# A minibinder against Fimbriimonas ginsengisoli beta-galactosidase

The target was beta-galactosidase from Fimbriimonas ginsengisoli, possibly a single domain of it.

Target sequence: MIIDRRIEKKNWRLVSADSQQIDEGPAANAIDGRLETYWHTQYDPTTPKYPHEIVVDMGQSTWVEGFRYVPRQDGGVNGRVKGFAFYLSEDGKKWGDPVLKGEFPNTTKPTRLRFDHSQSARYFRFVALSEVNKGPWASAAEIDILRSRK

Starting binder: MRRLTPEQYEALVAAIRESPEAFVALARRYGVGSFLAAFLRRNAGRGLTGEQLIEAYRRMRRRIFRRVFPDASPEEERAYMQ

Co-folded model of the target and the binder:
């Protein structure tokens, strides 16, 4: 049902991330389709400040209705995102206003959120604004895009 | 994500037995992340073949999937496990 509506990630490409801890959590882990891996922002040798972000090219423009944030599943809480803003784009350059802003619950369960309207996009930008324990990091096991019901 | 061969799994386990440095180097070469690396370290002493290691890792992935998406259909699980 819910997972079945996710857009397949085989043509997805990481465009950028503000930071990543390569050994623990390269940013590509957020889009690799594996719940056991995760993106974790850098903490050694330095800890970049908020906001943290990841930008993804989905490979083609498609109709999308929402996204899902899946927190790290290894038992760790560091980087579990609380405040977020989510953006869509056709060209990866013009983002406009966020299509969603809000706060995730403090849980290991996925959070699925729907946009006000289905819309066409090729790129998304996920922005972490805060962490559930007020830590300086962001982490994600997966970020999914949900295809339009049409 | 790249799928590793049974031979690559066996090489990684052999590297664990050789030294921490050998394993880190080979894991970097094969693109092995920290989660798979921890799995391999935990299972290296079990005498498993590469095929058996692949299957044990699949079982772990399936368990995580079922915990995260407990209401997923059999079709959804099969798609995830591909």
């Amino acid at each position: 049902m819910i997972i079945d509506r996710r857009i397949e990630k085989k043509n997805w490409r990481l465009v950028s991330a503000d930071s990543q801890q390569i050994d623990e959590g390269p940013a590509a882990n957020a889009i690799d389709g594996r719940l056991e891996t995760y993106w974790h922002t850098q903490y050694d040798p330095t800890t970049p400040k908020y906001p943290h972000e990841i930008v993804v090219d989905m490979g083609q423009s498609t109709w999308v209705e929402g996204f899902r944030y899946v927190p790290r599943q290894d038992g760790g809480v560091n980087g579990r995102v609380k405040g977020f803003a989510f953006y869509l784009s056709e060209d990866g350059k013009k983002w406009g206003d966020p299509v969603l802003k809000g706060e995730f619950p403090n849980t290991t369960k996925p959070t699925r959120l729907r946009f006000d309207h289905s819309q066409s996009a090729r790129y998304f930008r996920f922005v972490a604004l805060s962490e559930v324990n007020k830590g300086p990091w962001a982490s994600a096991a997966e970020i999914d895009i949900l295809r339009s019901r049409k | 994500m790249r799928r590793l061969t049974p031979e690559q799994y066996e090489a990684l386990v052999a590297a664990i037995r050789e030294s921490p440095e050998a394993f880190v180097a080979l894991a970097r070469r094969y693109g092995v992340g920290s989660f798979l690396a921890a799995f391999l370290r935990r299972n290296a002493g079990r005498g498993l073949t590469g095929e058996q290691l692949i299957e044990a890792y699949r079982r772990m992935r399936r368990r995580i999937f079922r915990r995260v998406f407990p209401d997923a259909s059999p079709e959804e699980e099969r798609a995830y496990m591909q």

All structures and binding changes described here were predicted by computation, not observed in experiments.

## The target's N-terminus and L35 patch

Relative to the starting binder, the first incumbent, E76L made the predicted interaction much weaker. E76, in binder helix 5, had hydrogen-bonded to the backbone of target M1, I2, I3 and D4. Leucine's side chain cannot do this, and the variant could not be placed reliably.

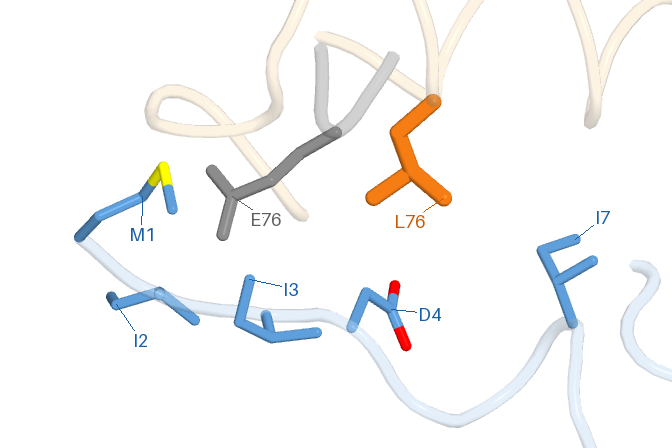
E76L beside target M1 to D4, with the old side chain gray, the new one orange and target residues blue. In every panel, a dashed line is a polar contact in that particular model; the text follows the consensus of the predictions, so the two can differ.

In predicted binding, M1Q with V68Y was a large step backward. Binder M1 had rested against target D32 and R34, and V68, in helix 4, against target L35, Q73 and P110. Tyrosine may have been too bulky, but the binding mode was uncertain and neither change was tested alone.

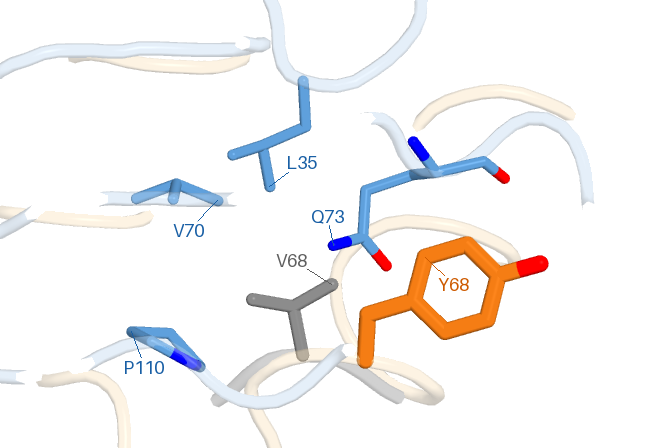
V68Y, overlaid on the earlier pose, with target L35, V70, Q73 and P110.

Applied to the incumbent, R67E with E76D was predicted to disfavor binding. Binder R67, in helix 4, had hydrogen-bonded to the backbone of target Q73. This step reversed its charge and shortened the acid at 76, leaving no dependable structure.

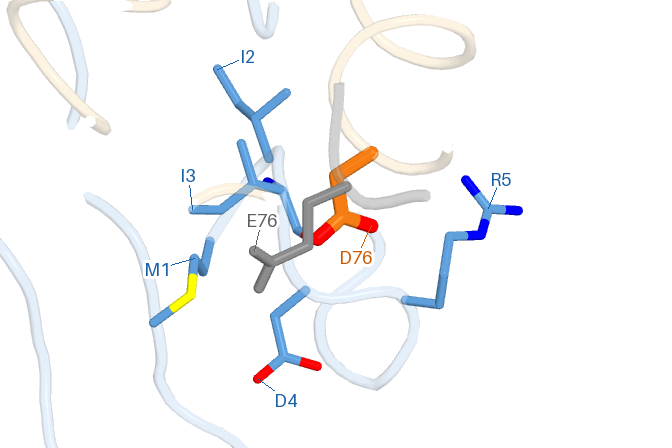
E76D near target M1 to R5.

In the model, Y57W with Y80H appeared to leave the binder much worse at binding. Its Y57 had hydrogen-bonded to target E36, and its Y80 to the backbone of target L35. Both replacements move the hydrogen-bonding group, but with the placement uncertain, neither could be singled out.

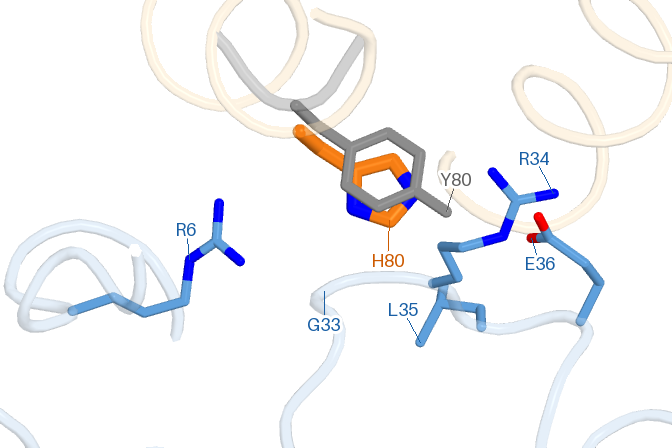
Y80H near target R6, R34, L35 and E36.

E76D alone made the predicted interaction much weaker, again without a trustworthy arrangement. Aspartate kept the charge but is one carbon shorter, suggesting that reach toward the target's N-terminal backbone mattered.

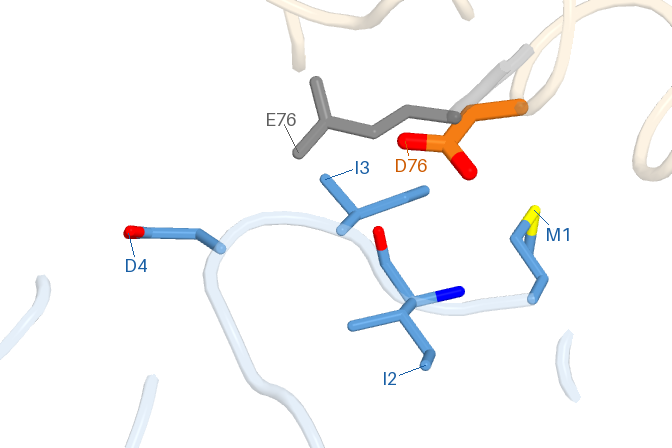
E76D beside target M1, I2, I3 and D4.

For computed binding, R67E with E76N was a setback. Asparagine is as short as aspartate, and glutamate cannot donate arginine's hydrogen bond to target Q73. The complex was too uncertain to divide the blame.

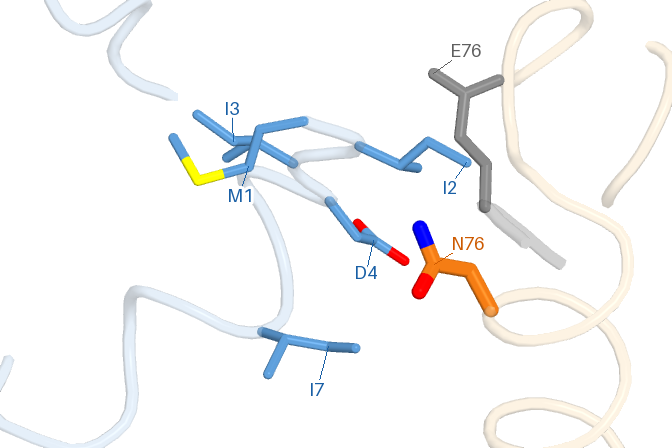
E76N with target M1 to D4 and I7.

V68K with E76L was predicted to disfavor binding strongly, and gave no reliable complex. Lysine brought a charge to the largely nonpolar site by target L35 and P110, though E76L had already been very costly alone.

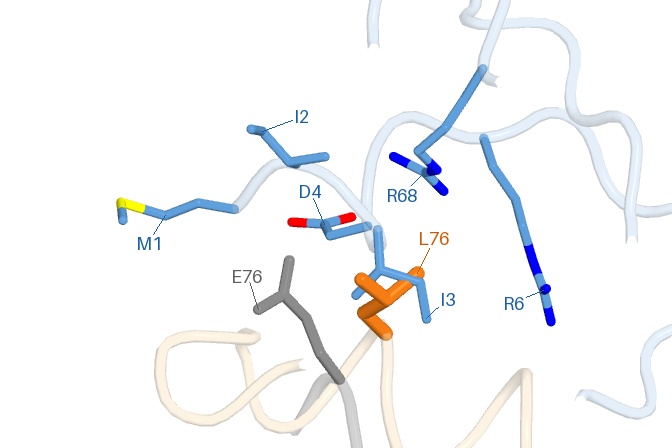
E76L, superimposed on the earlier pose, near target M1 to D4, R6 and R68.

F65A appeared to leave the modelled binder far worse at binding. Its helix 4 ring had covered target I3 and L35, a hydrophobic surface that alanine is probably too small to bury. The variant's position was unresolved.

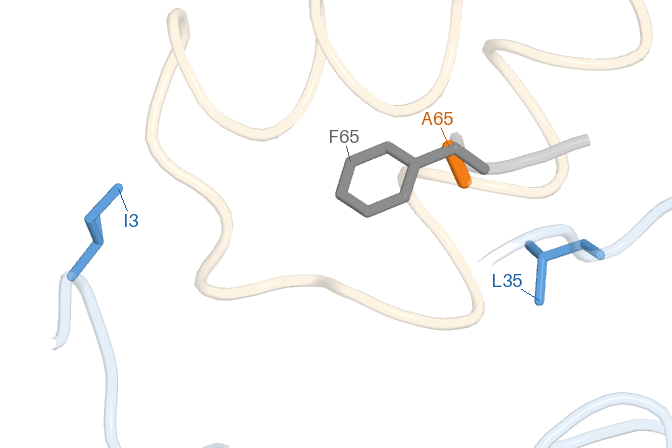
F65A opposite target I3 and L35.

## Binder helix 3 and the surrounding contacts

S34A made the predicted interaction neither stronger nor weaker, and was not kept. In binder helix 3, serine's hydrogen bond to the backbone of target E24 became a simple contact with that residue, and binder E76 lost its bonds to target M1 and I2. The hydroxyl seemed dispensable in this arrangement.

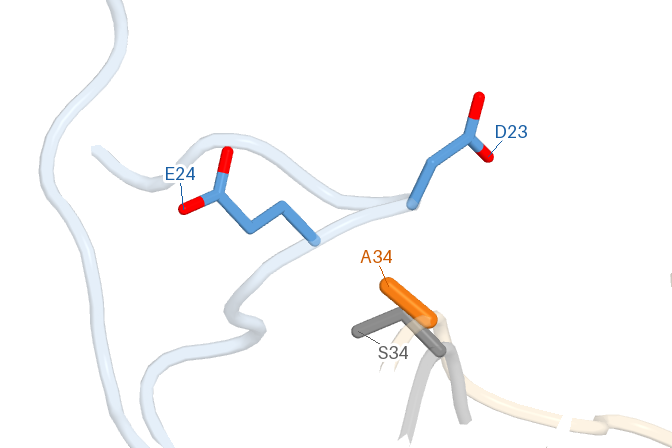
S34A beside target D23 and E24.

In predicted binding, E76M was a large step backward. Methionine has glutamate's reach but is a poor partner for the target's backbone amides, which may explain why no convincing complex emerged.

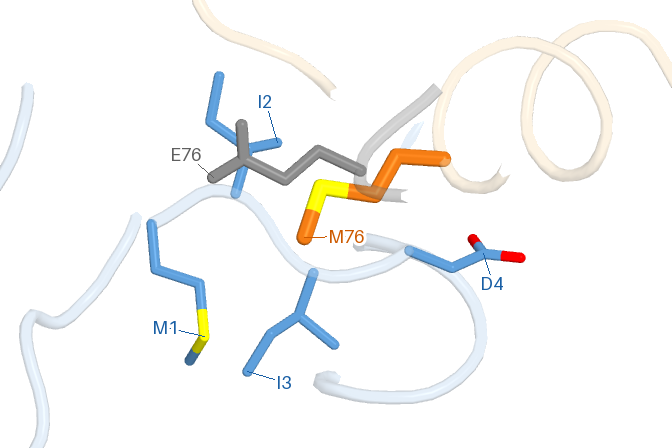
E76M with target M1, I2, I3 and D4.

F35Y with V68L was computed to disfavor binding strongly. Binder F35 had lain against target E36 and D74, and V68 beside target L35. Both changes added bulk, so crowding was plausible, but the placement was too doubtful to show it.

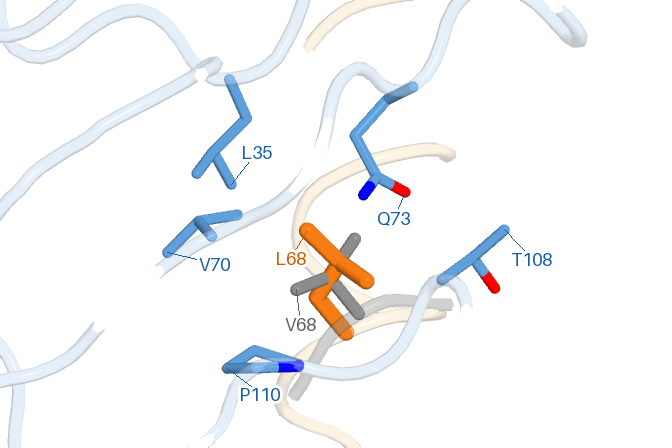
V68L among target L35, V70, Q73 and P110.

Y57F with R61E appeared to leave the binder much worse at binding in the model, with no secure orientation. The pair removed a hydroxyl and a salt bridge, both directed from helix 4 at target E36. Although binder R61 had been near the like charge of target R34, its replacement risked repelling E36.

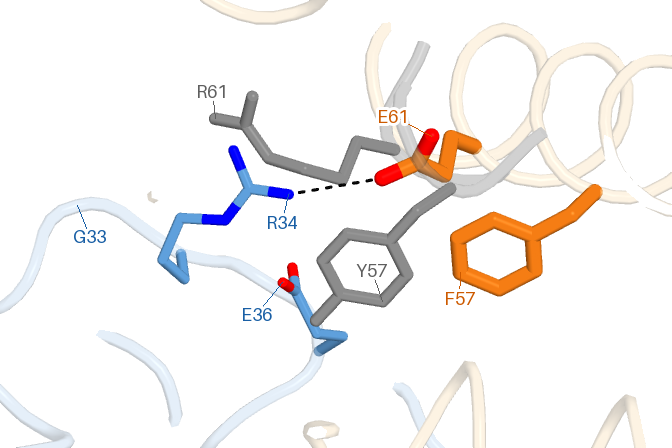
R61E and Y57F near target G33, R34 and E36.

## Binder helices 4 and 5 and the loop between them

Relative to the incumbent, R67Y made the predicted interaction stronger, and it was carried forward. In place of arginine's bond to target Q73, tyrosine lay against target T108 and K109, hydrogen-bonding to T108 and the K109 backbone. An aromatic ring with a polar tip seemed to suit this loop. The gain came despite lost contacts from binder Y57, F69 and E76 to target E36, P110 and M1, respectively.

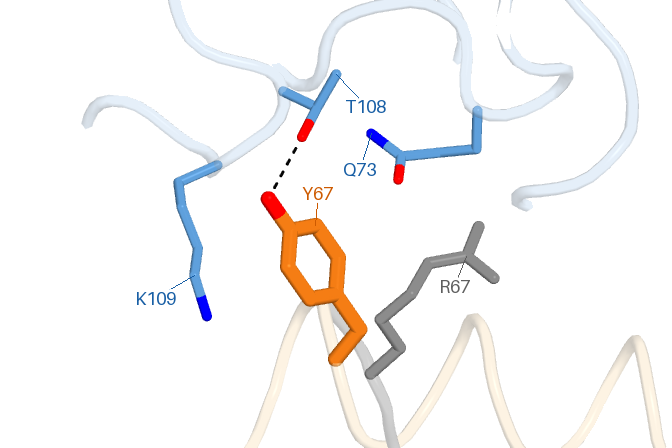
R67Y with target Q73, T108 and K109.

On this new incumbent, E76M was neither a gain nor a loss in predicted binding, and was set aside. Binder E76 now touched target M1 and I3 and sat near the like charge of D4, whereas methionine contacted I3 and D4 without repulsion. The change that had been so costly earlier was tolerated, perhaps because the interface depended less on this glutamate.

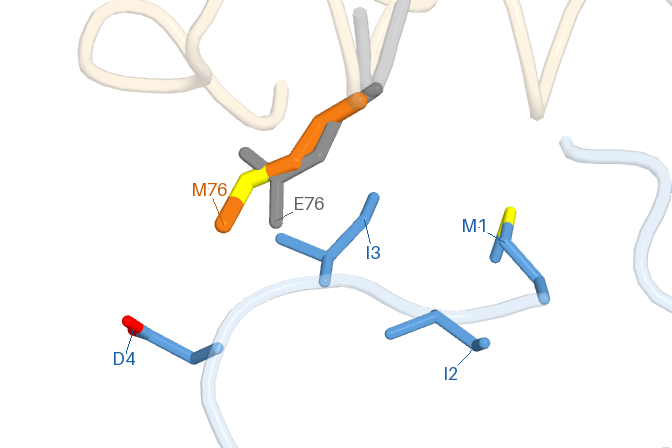
E76M next to target M1 to D4.

A72L was predicted to disfavor binding strongly. This binder loop alanine had only grazed target M1, and the variant could not be positioned reliably. So faint a contact did not explain the loss.

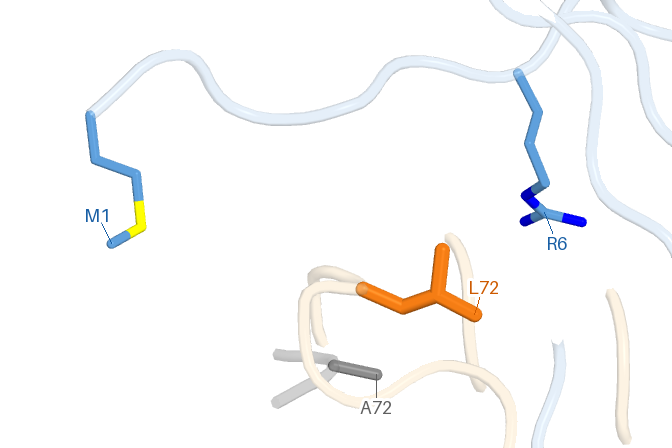
A72L near target M1 and R6.

In the model, Y80G appeared to leave the binder worse at binding. In helix 5, Y80 had leaned on target L35 and hydrogen-bonded to its backbone and to E36, while glycine merely brushed target R6. The binder moved, and new bonds from its S34 to target Y38 and D74 did not compensate.

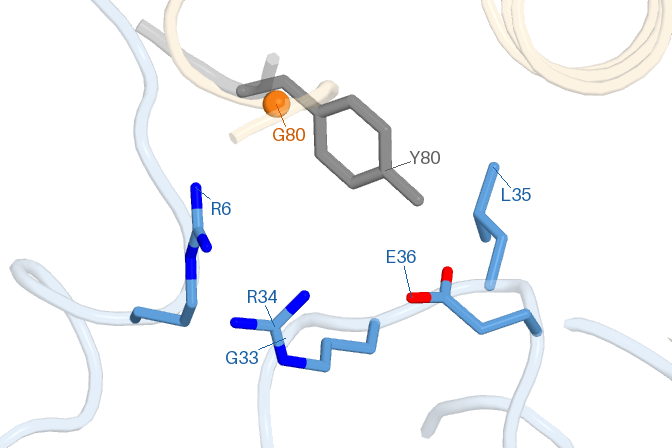
Y80G with target R6, R34, L35 and E36.

Y80F made the predicted interaction much weaker. The ring still met target L35, but the hydrogen bonds to L35 and E36 were gone, pointing to the hydroxyl as important. The contacts did not explain why phenylalanine fared worse than glycine.

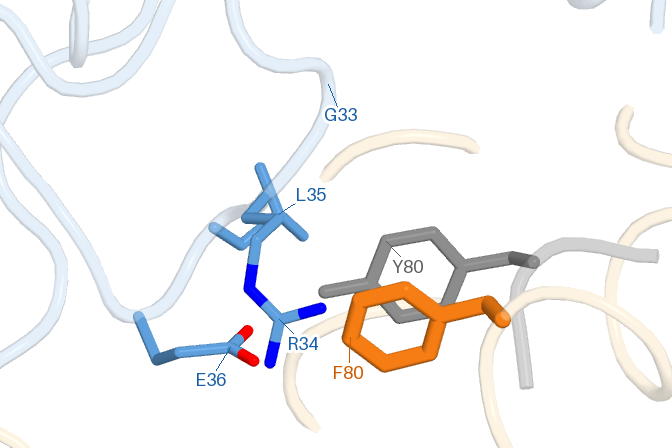
Y80F beside target G33 to E36.

In predicted binding, F69W was a large improvement, and it joined R67Y in the incumbent. In the binder loop, phenylalanine had touched target I3, L35 and R68. Tryptophan left I3, kept the others, reached G33 and E142, and hydrogen-bonded to D144, so its larger ring and indole NH probably both helped. The binder also repositioned: its S34 bonded to target D74 instead of E24, and its R61 lost the salt bridge to target E36.

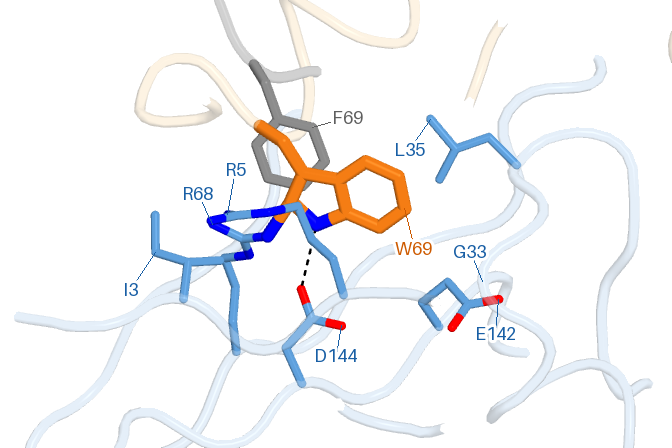
F69W among target L35, R68, E142 and D144.

M60F with E76Q was predicted to favor binding, and both were kept. Binder position 60, in helix 4, had no consistent target contact before or after. At 76, a salt bridge to target R5 gave way to a hydrogen bond to D4, while binder W69 lost touch with target G33 and R68. A neutral amide may suit this region of mixed charge, but neither change was tested alone.

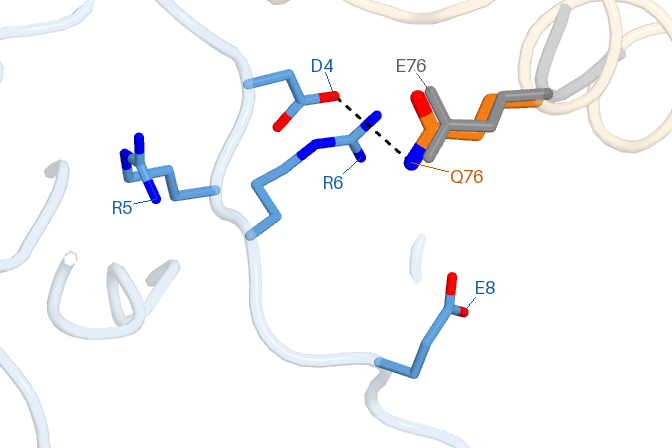
E76Q near target D4, R5, R6 and E8.

## The interface as a whole

The best design carried M60F, R67Y, F69W and E76Q. It was predicted to bind far better than the starting binder, with a confidently modelled interface.

Final binder: MRRLTPEQYEALVAAIRESPEAFVALARRYGVGSFLAAFLRRNAGRGLTGEQLIEAYRRFRRRIFRYVWPDASPEQERAYMQ

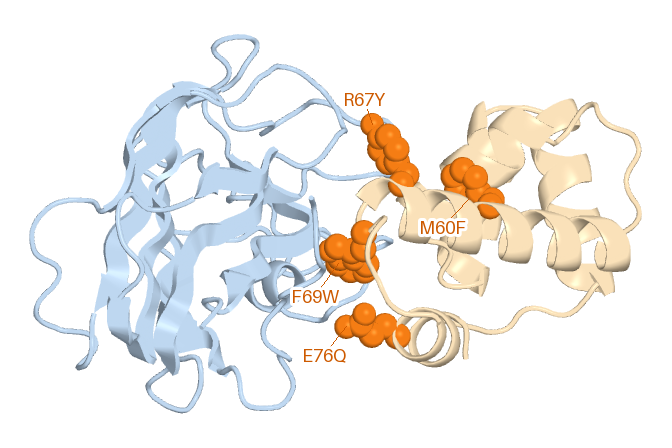
The final complex, with the target pale blue, the binder pale orange and side chains that differ from the start as orange spheres.

The predictions favored a hydrophobic center around target L35, bordered by aromatic side chains that also form hydrogen bonds. On the binder, this meant tryptophan at 69 reaching target D144, tyrosine at 67 against target T108 and K109, and tyrosine at 80 bonding to target L35 and E36. Binder I64 and V68 supplied compact nonpolar cover for L35, while F35 and S34 met the surface around target D74 and binder D71 met the target's N-terminus.

Binder position 76 depended on context. The starting design favored glutamate over every replacement tried, whereas the best design held glutamine beside target D4.

The predictions argued against removing the binder's Y80 hydroxyl, shrinking F65 to alanine or enlarging A72 to leucine. Larger or charged residues at 68 and an acid at 61 or 67 also looked unfavorable, though these were tried only alongside other changes.